Designing an antibody Fv against a DUF695 protein

The target is a DUF695 domain-containing protein from unclassified Pelagibacteraceae, possibly a single domain of it. Its site is mostly helical, with aromatic side chains set among acidic and other polar ones.

Target sequence: MNFVGTTTYEGTKKDADELYSMFKDDLAKCTSSFEWAHIREGKMIFIANVTDEEKFYALFEDQRSKDWNAKFNAKDEAWKLEKIM

Starting Fv: VH: DVQLQESGPSLVKPSQTLSLTCSVTGDSITSDSWSWIRKFPGNRLEYMGYVSYDGSATYNPSLKSRISITRDTSKNQYYLDLNSVTTEDTATYYCANWALEYWGQGTLVTVSA VL: DIVLTQSPATLSVTPGNSVSLSCRASQSIAFYLHWYQQKSHESPRLLIKAAKFRASGIPSRFSGSGSGTDFTLSINSVETEDFGMYFCQQNAGLIYTFGGGTKLEIK

Predicted structure:
């Protein structure tokens, strides 16, 4: 895994499930592994092994992402990971 | 191969409405969202707003009471209307897609008595 | 409003030399920063996407770096066709903003 991120948002877990559903196939084109979970209502986390950074970054700029973020006042954070074990 | 072309008047009088058309070829206007940008004398660029592929529009707050961005999917065109113009609205107006990857050639609109 | 400050306002350079153009954001915009070139009487041309990815057809002498608030466009071995205006643009929100531009001119 080489990326981790969190999103806080003003919505329900169902709204987050719909976001993942919109991008599931796109994520498969630029990651060899993508796992995500609800931390709580209004916060989710992902961890991924990104294989195509340009395509992955482009998903954050996709209009569907921007519209979802605006609708739910979402804030994204992401970090690159260095494996230690 | 997406192409955008601005059209409309090059001269508008103060207090009138500036109306521009962007014609889109090479793709359906419903497959993307579409922006208007203007460049003032002195090279300052201002993002004016966009119309989404679902027909809704979002505007720069600095223009919100004066601006309207609409579309006609049957003509594959979208439009800018800017009300109550002043000489400070003199600029080159560009249409572009959502990602600002494809731009029209720009059209200079002068607001003068 | 997210303000983008570009410096310097003007760069005079001899072809063959390398330059760096700066864009600084008033708040963190992560990687949501893009670079454009605009030559006289032309529309803006996308150079760099998401701080570091060259757009299609852009020569490898152009590169971008940075994240957060500080971003750099580098041009290695400037060519005569490179002169013109350079703008940074942010899309962290739905209403984009642009920097004031850097004019690259031949010394």
């Amino acid at each position: 895994m080489n990326f981790v991120g969190t999103t806080t948002y003003e919505g329900t877990k169902k709204d987050a499930d719909e976001l993942y559903s919109m991008f599931k196939d796109d994520l498969a084109k630029c990651t060899s592994s993508f796992e995500w979970a609800h931390i709580r209502e209004g916060k989710m986390i992902f961890i991924a092994n990104v294989t195509d950074e340009e395509k992955f970054y482009a998903l954050f700029e996709d209009q569907r992402s921007k519209d979802w973020n605006a609708k739910f006042n979402a804030k994204d954070e992401a970090w690159k990971l260095e494996k230690i074990m | 191969d997406v192409q955008l072309q601005e059209s409309g008047p090059s001269l508008v009088k103060p207090s009138q409405t500036l109306s521009l058309t962007c014609s889109v070829t090479g793709d359906s206007i419903t497959s993307d969202s579409w922006s208007w940008i203007r460049k003032f004398p002195g090279n300052r660029l201002e993002y004016m707003g966009y119309v989404s592929y679902d027909g809704s529009a979002t505007y720069n707050p600095s223009l919100k009471s004066r601006i309207s961005i609409t579309r006609d999917t049957s003509k594959n065109q979208y439009y800018l209307d800017l009300n109550s113009v002043t000489t400070e609205d003199t600029a080159t107006y560009y249409c572009a897609n959502w990602a600002l990857e494809y731009w029209g050639q720009g059209t200079l609109v002068t607001v003068s008595a | 409003d997210i303000v983008l400050t570009q410096s310097p306002a003007t760069l005079s350079v001899t072809p063959g030399n390398s330059v760096s153009l700066s864009c600084r954001a008033s708040q963190s915009i992560a990687f949501y920063l893009h670079w454009y070139q605009q030559k006289s009487h032309e529309s803006p041309r996308l150079l760099i996407k998401a701080a570091k990815f060259r757009a299609s057809g852009i020569p490898s002498r152009f590169s971008g770096s940075g994240s957060g608030t500080d971003f750099t466009l580098s041009i290695n071995s400037v060519e005569t066709e490179d002169f013109g205006m350079y703008f940074c643009q942010q899309n962290a929100g739905l209403i984009y903003t642009f920097g004031g531009g850097t004019k690259l001119e031949i010394k």

HC and LC denote the binder's heavy and light chains, numbered sequentially along each chain shown. Every structure and binding outcome here is computed, and none is measured.

In the starting model, the LC covers target E53, E54, Y57, F60 and E61 and reaches K66 and A70, while the HC gathers around target Q63. Each variant is made from the best design so far and compared with it.

1. The first variant changes HC Y to F at position 50, HC S to N at position 52 and LC F to Y at position 31. It ranks far worse, and the starting design stays. HC Y50 grazed target Q63 and D67, HC S52 hydrogen-bonded to Q63, and LC F31 lay against target Y57 and F60. The variant cannot be placed reliably, so we cannot tell which change in polar groups matters.

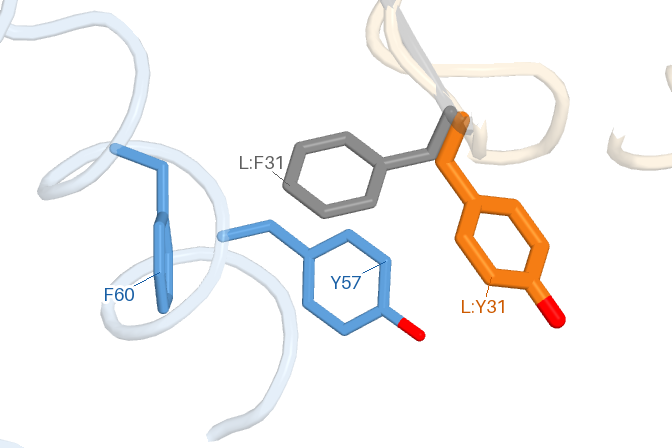
LC F to Y at position 31 is overlaid on the earlier pose beside target Y57 and F60, with the old side chain gray, the new one orange and target residues blue. Each close-up shows one of several predicted models, with close polar atoms joined by dashes; the text counts only contacts that most of the models share.

2. With HC S to I at position 52 and LC Y to T at position 96, predicted affinity is higher, and both edits carry forward. In CDR-H2, isoleucine replaces a hydrogen bond to target Q63 with packing. HC S33 and Y53 also release Q63, and LC K52 leaves target Y57. In exchange, HC Y50 hydrogen-bonds to target D67 and HC W98 to the backbone of target E61. Those bonds may explain the gain, but LC position 96, though it holds no lasting contact in either form, could contribute indirectly.

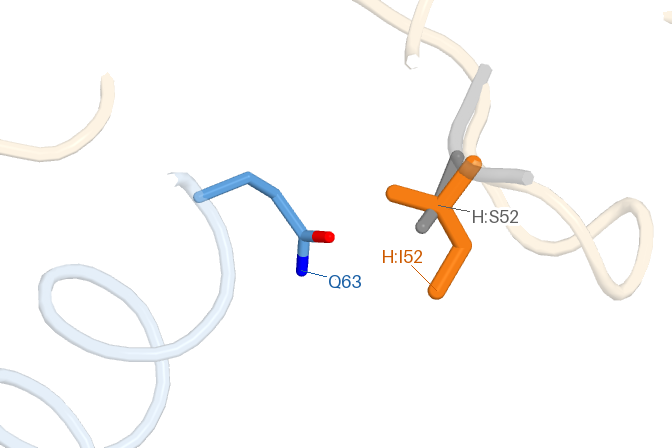
HC S to I at position 52 is shown beside target Q63, with the old binder overlaid on the new pose.

3. Changing HC W to Y at position 98 alone gives a variant predicted to bind far worse, and it is dropped. This CDR-H3 tryptophan rested against target Q63 and K66 while hydrogen-bonding to the E61 backbone. No dependable pose emerges with tyrosine, whose smaller ring and differently placed donor probably cannot do both jobs.

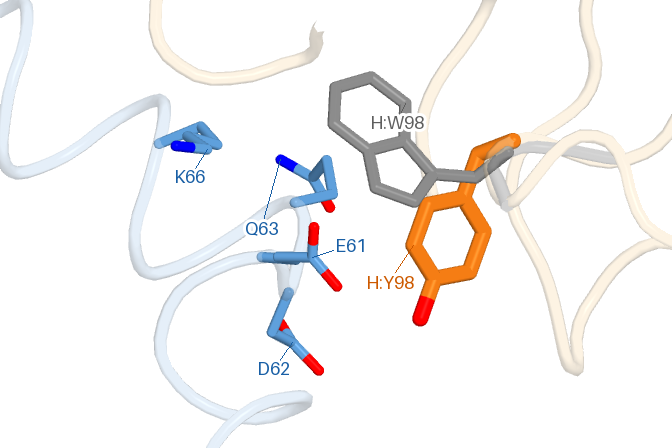
HC W to Y at position 98 is overlaid on the earlier pose near target E61, D62, Q63 and K66.

4. Three LC edits come together: A to L at position 50, F to W at position 53 and N to T at position 91. Predicted affinity is far lower, so none is kept. LC A50 and F53 sat against target Y57, with F53 also covering E53 and E54, while LC N91 contacted target E61 and made a backbone hydrogen bond to K66. Larger side chains may crowd Y57, but with no trustworthy pose that remains a guess.

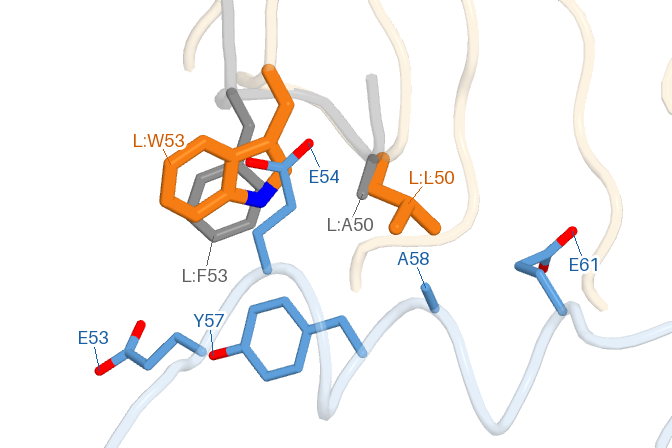
LC F to W at position 53 and A to L at position 50 appear with target E53, E54, Y57, A58 and E61.

5. Next are HC A to K at position 99, LC A to L at position 92 and LC G to N at position 93. The variant ranks better and becomes the best design so far. HC K99 brushes target A58, where alanine had no regular contact. In CDR-L3, position 92 goes from a glancing contact with target K66 to a backbone hydrogen bond, while position 93 still only skims it. LC K52 regains target Y57. A better-seated loop is plausible, though no edit can be credited individually.

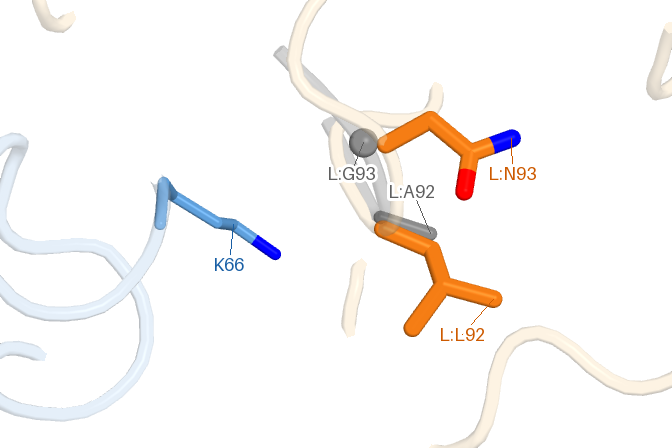
LC A to L at position 92 and G to N at position 93 are drawn with target K66.

6. Pairing HC I to S at position 52 with LC K to F at position 52 leaves predicted affinity about the same, and neither is adopted. The HC recovers its original contacts with target Q63 and gives up its hydrogen bonds to D67 and the E61 backbone. LC F52 still meets target Y57, losing the lysine's salt bridge to target E53 but also its unfavorable closeness to target K80. Gains and losses may cancel.

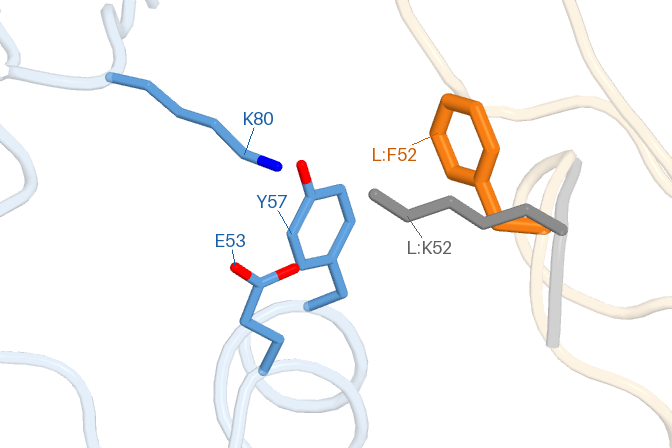
LC K to F at position 52 is shown among target E53, Y57 and K80.

7. This variant carries HC W to Q at position 98, LC Y to F at position 32 and LC F to R at position 53. It is predicted to destabilize the complex greatly and is set aside. The original rings together covered much of the site: HC W98 at target Q63 and K66, LC Y32 at F60, E61 and K66, and LC F53 at E53, E54 and Y57. No reliable pose remains. Given variant 3, losing the tryptophan might be enough.

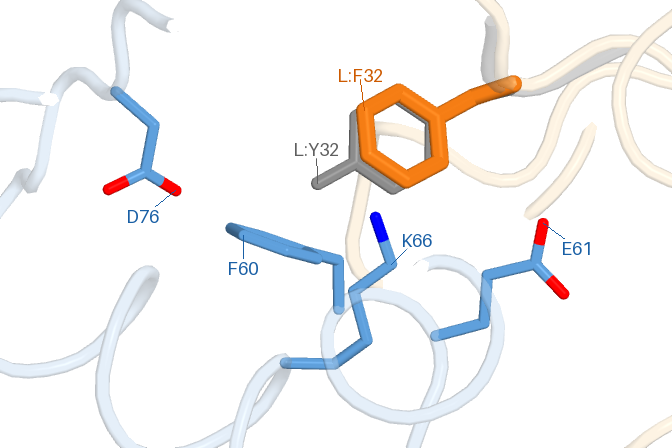
LC Y to F at position 32 is overlaid on the earlier pose with target F60, E61, K66 and D76.

8. The edits are HC I to N at position 52, LC F to Y at position 53 and LC L to Y at position 94. The result ranks far worse and is discarded. Yet each new side chain makes a hydrogen bond: HC N52 to target Q63, LC Y53 to target E53 and LC Y94 to target D67. Some packing disappears, including LC K52 against target Y57, but the contacts do not explain so large a drop. Polar groups must shed water to pair, so new bonds need not pay.

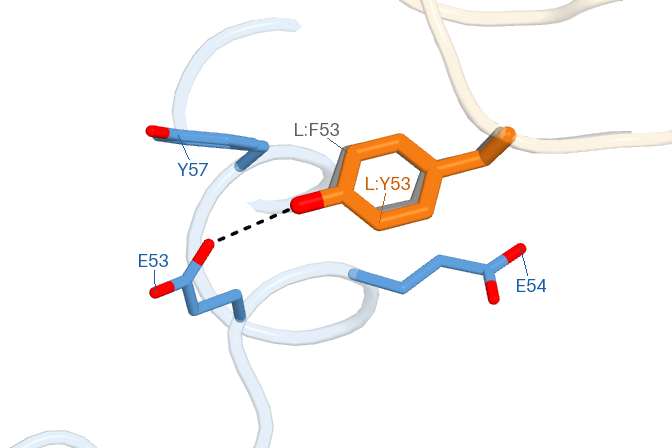
LC F to Y at position 53 is drawn beside target E53, E54 and Y57.

9. A single edit, LC A to F at position 51, is predicted to stabilize the complex and is carried forward. The alanine in CDR-L2 had no persistent contact, and the new ring only grazes target Y57. Elsewhere, LC F31 and N91 gain packing against target E61 and HC S33 against Q63, while LC K52 leaves Y57. I read the benefit as mostly indirect, with the ring helping neighboring loops settle.

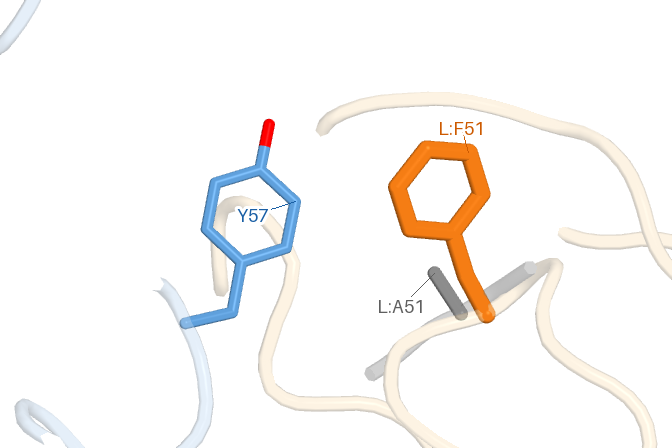
LC A to F at position 51 appears next to target Y57.

10. Combining HC I to S at position 52, LC Y to F at position 32 and LC L to V at position 94 makes predicted affinity far lower, so the best design so far stands. HC S52 hydrogen-bonds to target Q63 again, LC F32 keeps the tyrosine's partners, and LC V94 still meets target K66. However, HC W98 loses its packing against target D62, and LC F31 and N91 lose theirs against E61. The interface seems looser, though the responsible edit is unclear.

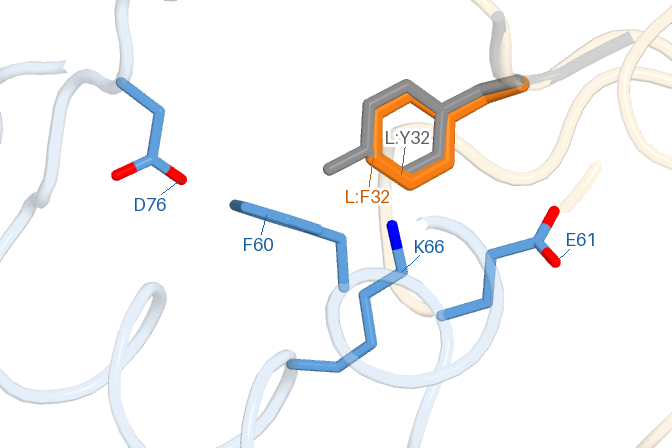
LC Y to F at position 32 is shown with target F60, E61, K66 and D76.

11. With LC F to P at position 31 and LC N to Y at position 93, the variant is predicted to bind far worse and is not kept. LC F31 spanned target Y57, F60 and E61, whereas LC N93 only brushed target K66. Proline removes a broad ring and constrains CDR-L1, making it the likelier cause, but the edits are not separated and the pose is uncertain.

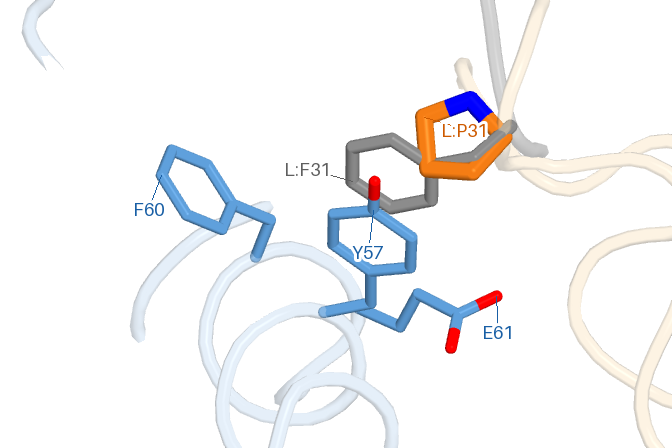
LC F to P at position 31 is overlaid on the earlier pose near target Y57, F60 and E61.

12. LC N to K at position 91 ranks about level, and the asparagine stays. Lysine retains the packing against target E61 and the backbone hydrogen bond to K66, but loses the hydrogen bond to E61 and forms no salt bridge. HC S33 also slips from target Q63, and LC F31 from E61. Positive charge near this acidic surface may offset those losses.

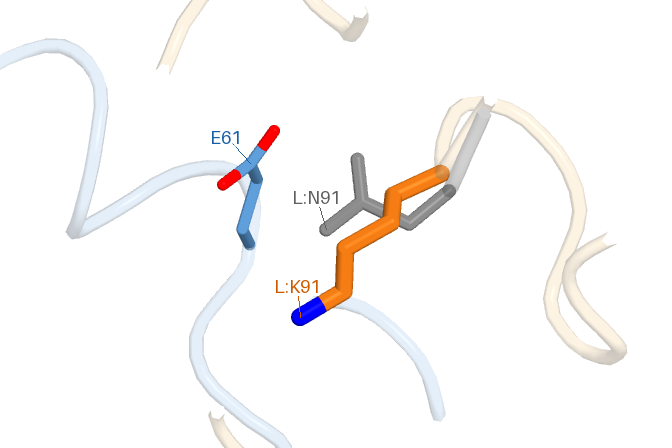
LC N to K at position 91 is drawn beside target E61.

13. After LC L to F at position 92, predicted affinity is essentially unchanged, and leucine is retained. Both residues hydrogen-bond to target K66 through the backbone, which probably explains why swapping one hydrophobic side chain for another matters little.

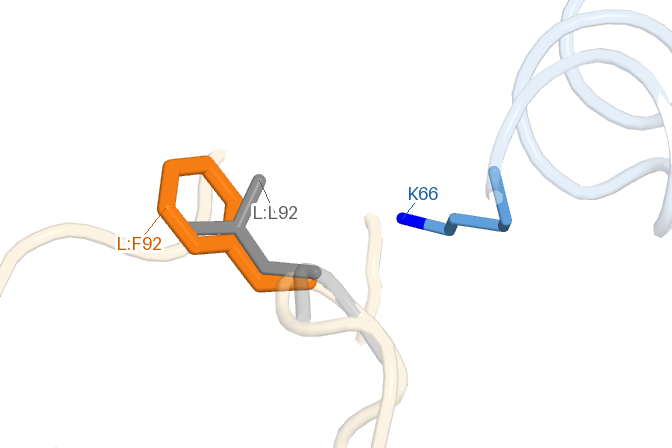
LC L to F at position 92 is shown with target K66.

14. LC Y to V at position 32 ranks far worse and is dropped. Tyrosine reached target F60, E61 and K66, whereas valine reaches only E61. LC N91 and N93 add hydrogen bonds to K66, but HC S33 leaves target Q63, and HC Y50 and W98 lose their bonds to D67 and the E61 backbone. This isolated edit suggests that the tyrosine helps position both chains.

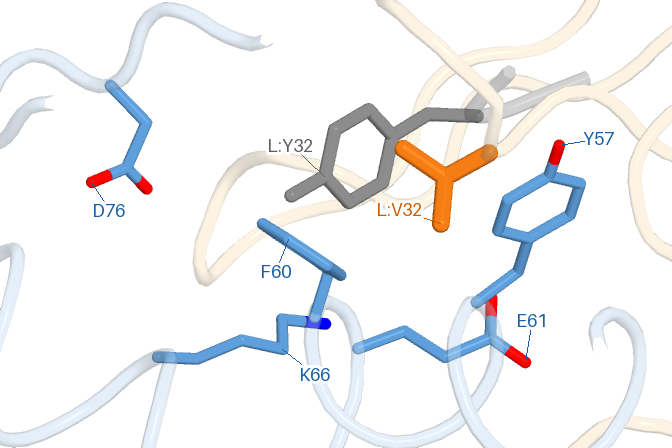
LC Y to V at position 32 appears among target Y57, F60, E61, K66 and D76.

15. Here the edits are LC Y to D at position 32 and LC K to L at position 52. The variant is predicted to bind far worse, and neither is adopted. Aspartate replaces the ring that lay against target F60, E61 and K66, and may repel E61. Leucine cannot keep the salt bridge to target E53. The pose is unresolved, but variants 6 and 14 point toward position 32.

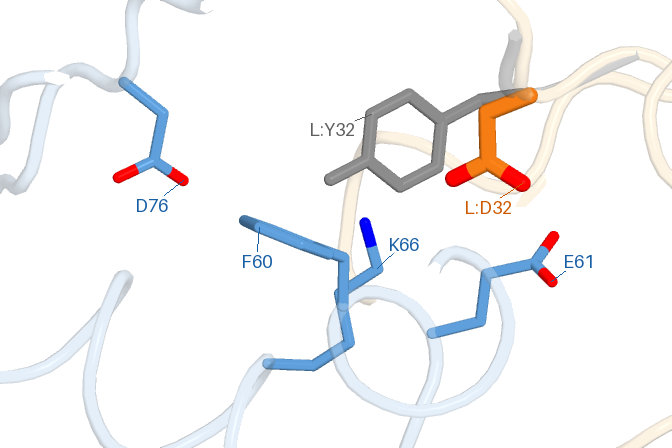
LC Y to D at position 32 is overlaid on the earlier pose with target F60, E61, K66 and D76.

The best design overall is variant 9, which carries HC I52 and K99 with LC F51, L92, N93 and T96. It ranks far better than the start, and its interface is modelled with confidence.

Final Fv: VH: DVQLQESGPSLVKPSQTLSLTCSVTGDSITSDSWSWIRKFPGNRLEYMGYVIYDGSATYNPSLKSRISITRDTSKNQYYLDLNSVTTEDTATYYCANWKLEYWGQGTLVTVSA VL: DIVLTQSPATLSVTPGNSVSLSCRASQSIAFYLHWYQQKSHESPRLLIKAFKFRASGIPSRFSGSGSGTDFTLSINSVETEDFGMYFCQQNLNLITTFGGGTKLEIK

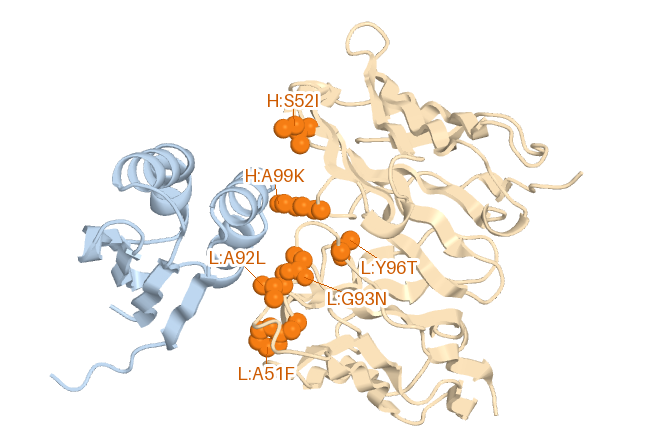
The whole final complex is shown with the target pale blue, the binder pale orange and side chains that differ from the start as orange spheres.

The predictions favor broad aromatic side chains over this site. The clearest needs are tryptophan at HC 98, spanning target E61 to Q63 and K66, and tyrosine at LC 32, against target F60, E61 and K66. Around target Y57, they favor phenylalanine at LC 51, with F31, F53 and a small A50 retained, although those last three were changed only in combinations.

Polar partners complete the modelled interface: LC H34 and N91 for target E61, HC Y50 for target D67, and LC K49 and K52 for target E54 and E53. HC I52 rests against target Q63, while CDR-L3 holds target K66 through backbone hydrogen bonds and L94. LC 91 tolerates lysine, and LC 92 phenylalanine. The predictions argue against shrinking HC W98 or LC Y32, and against assuming that extra hydrogen bonds make a better design.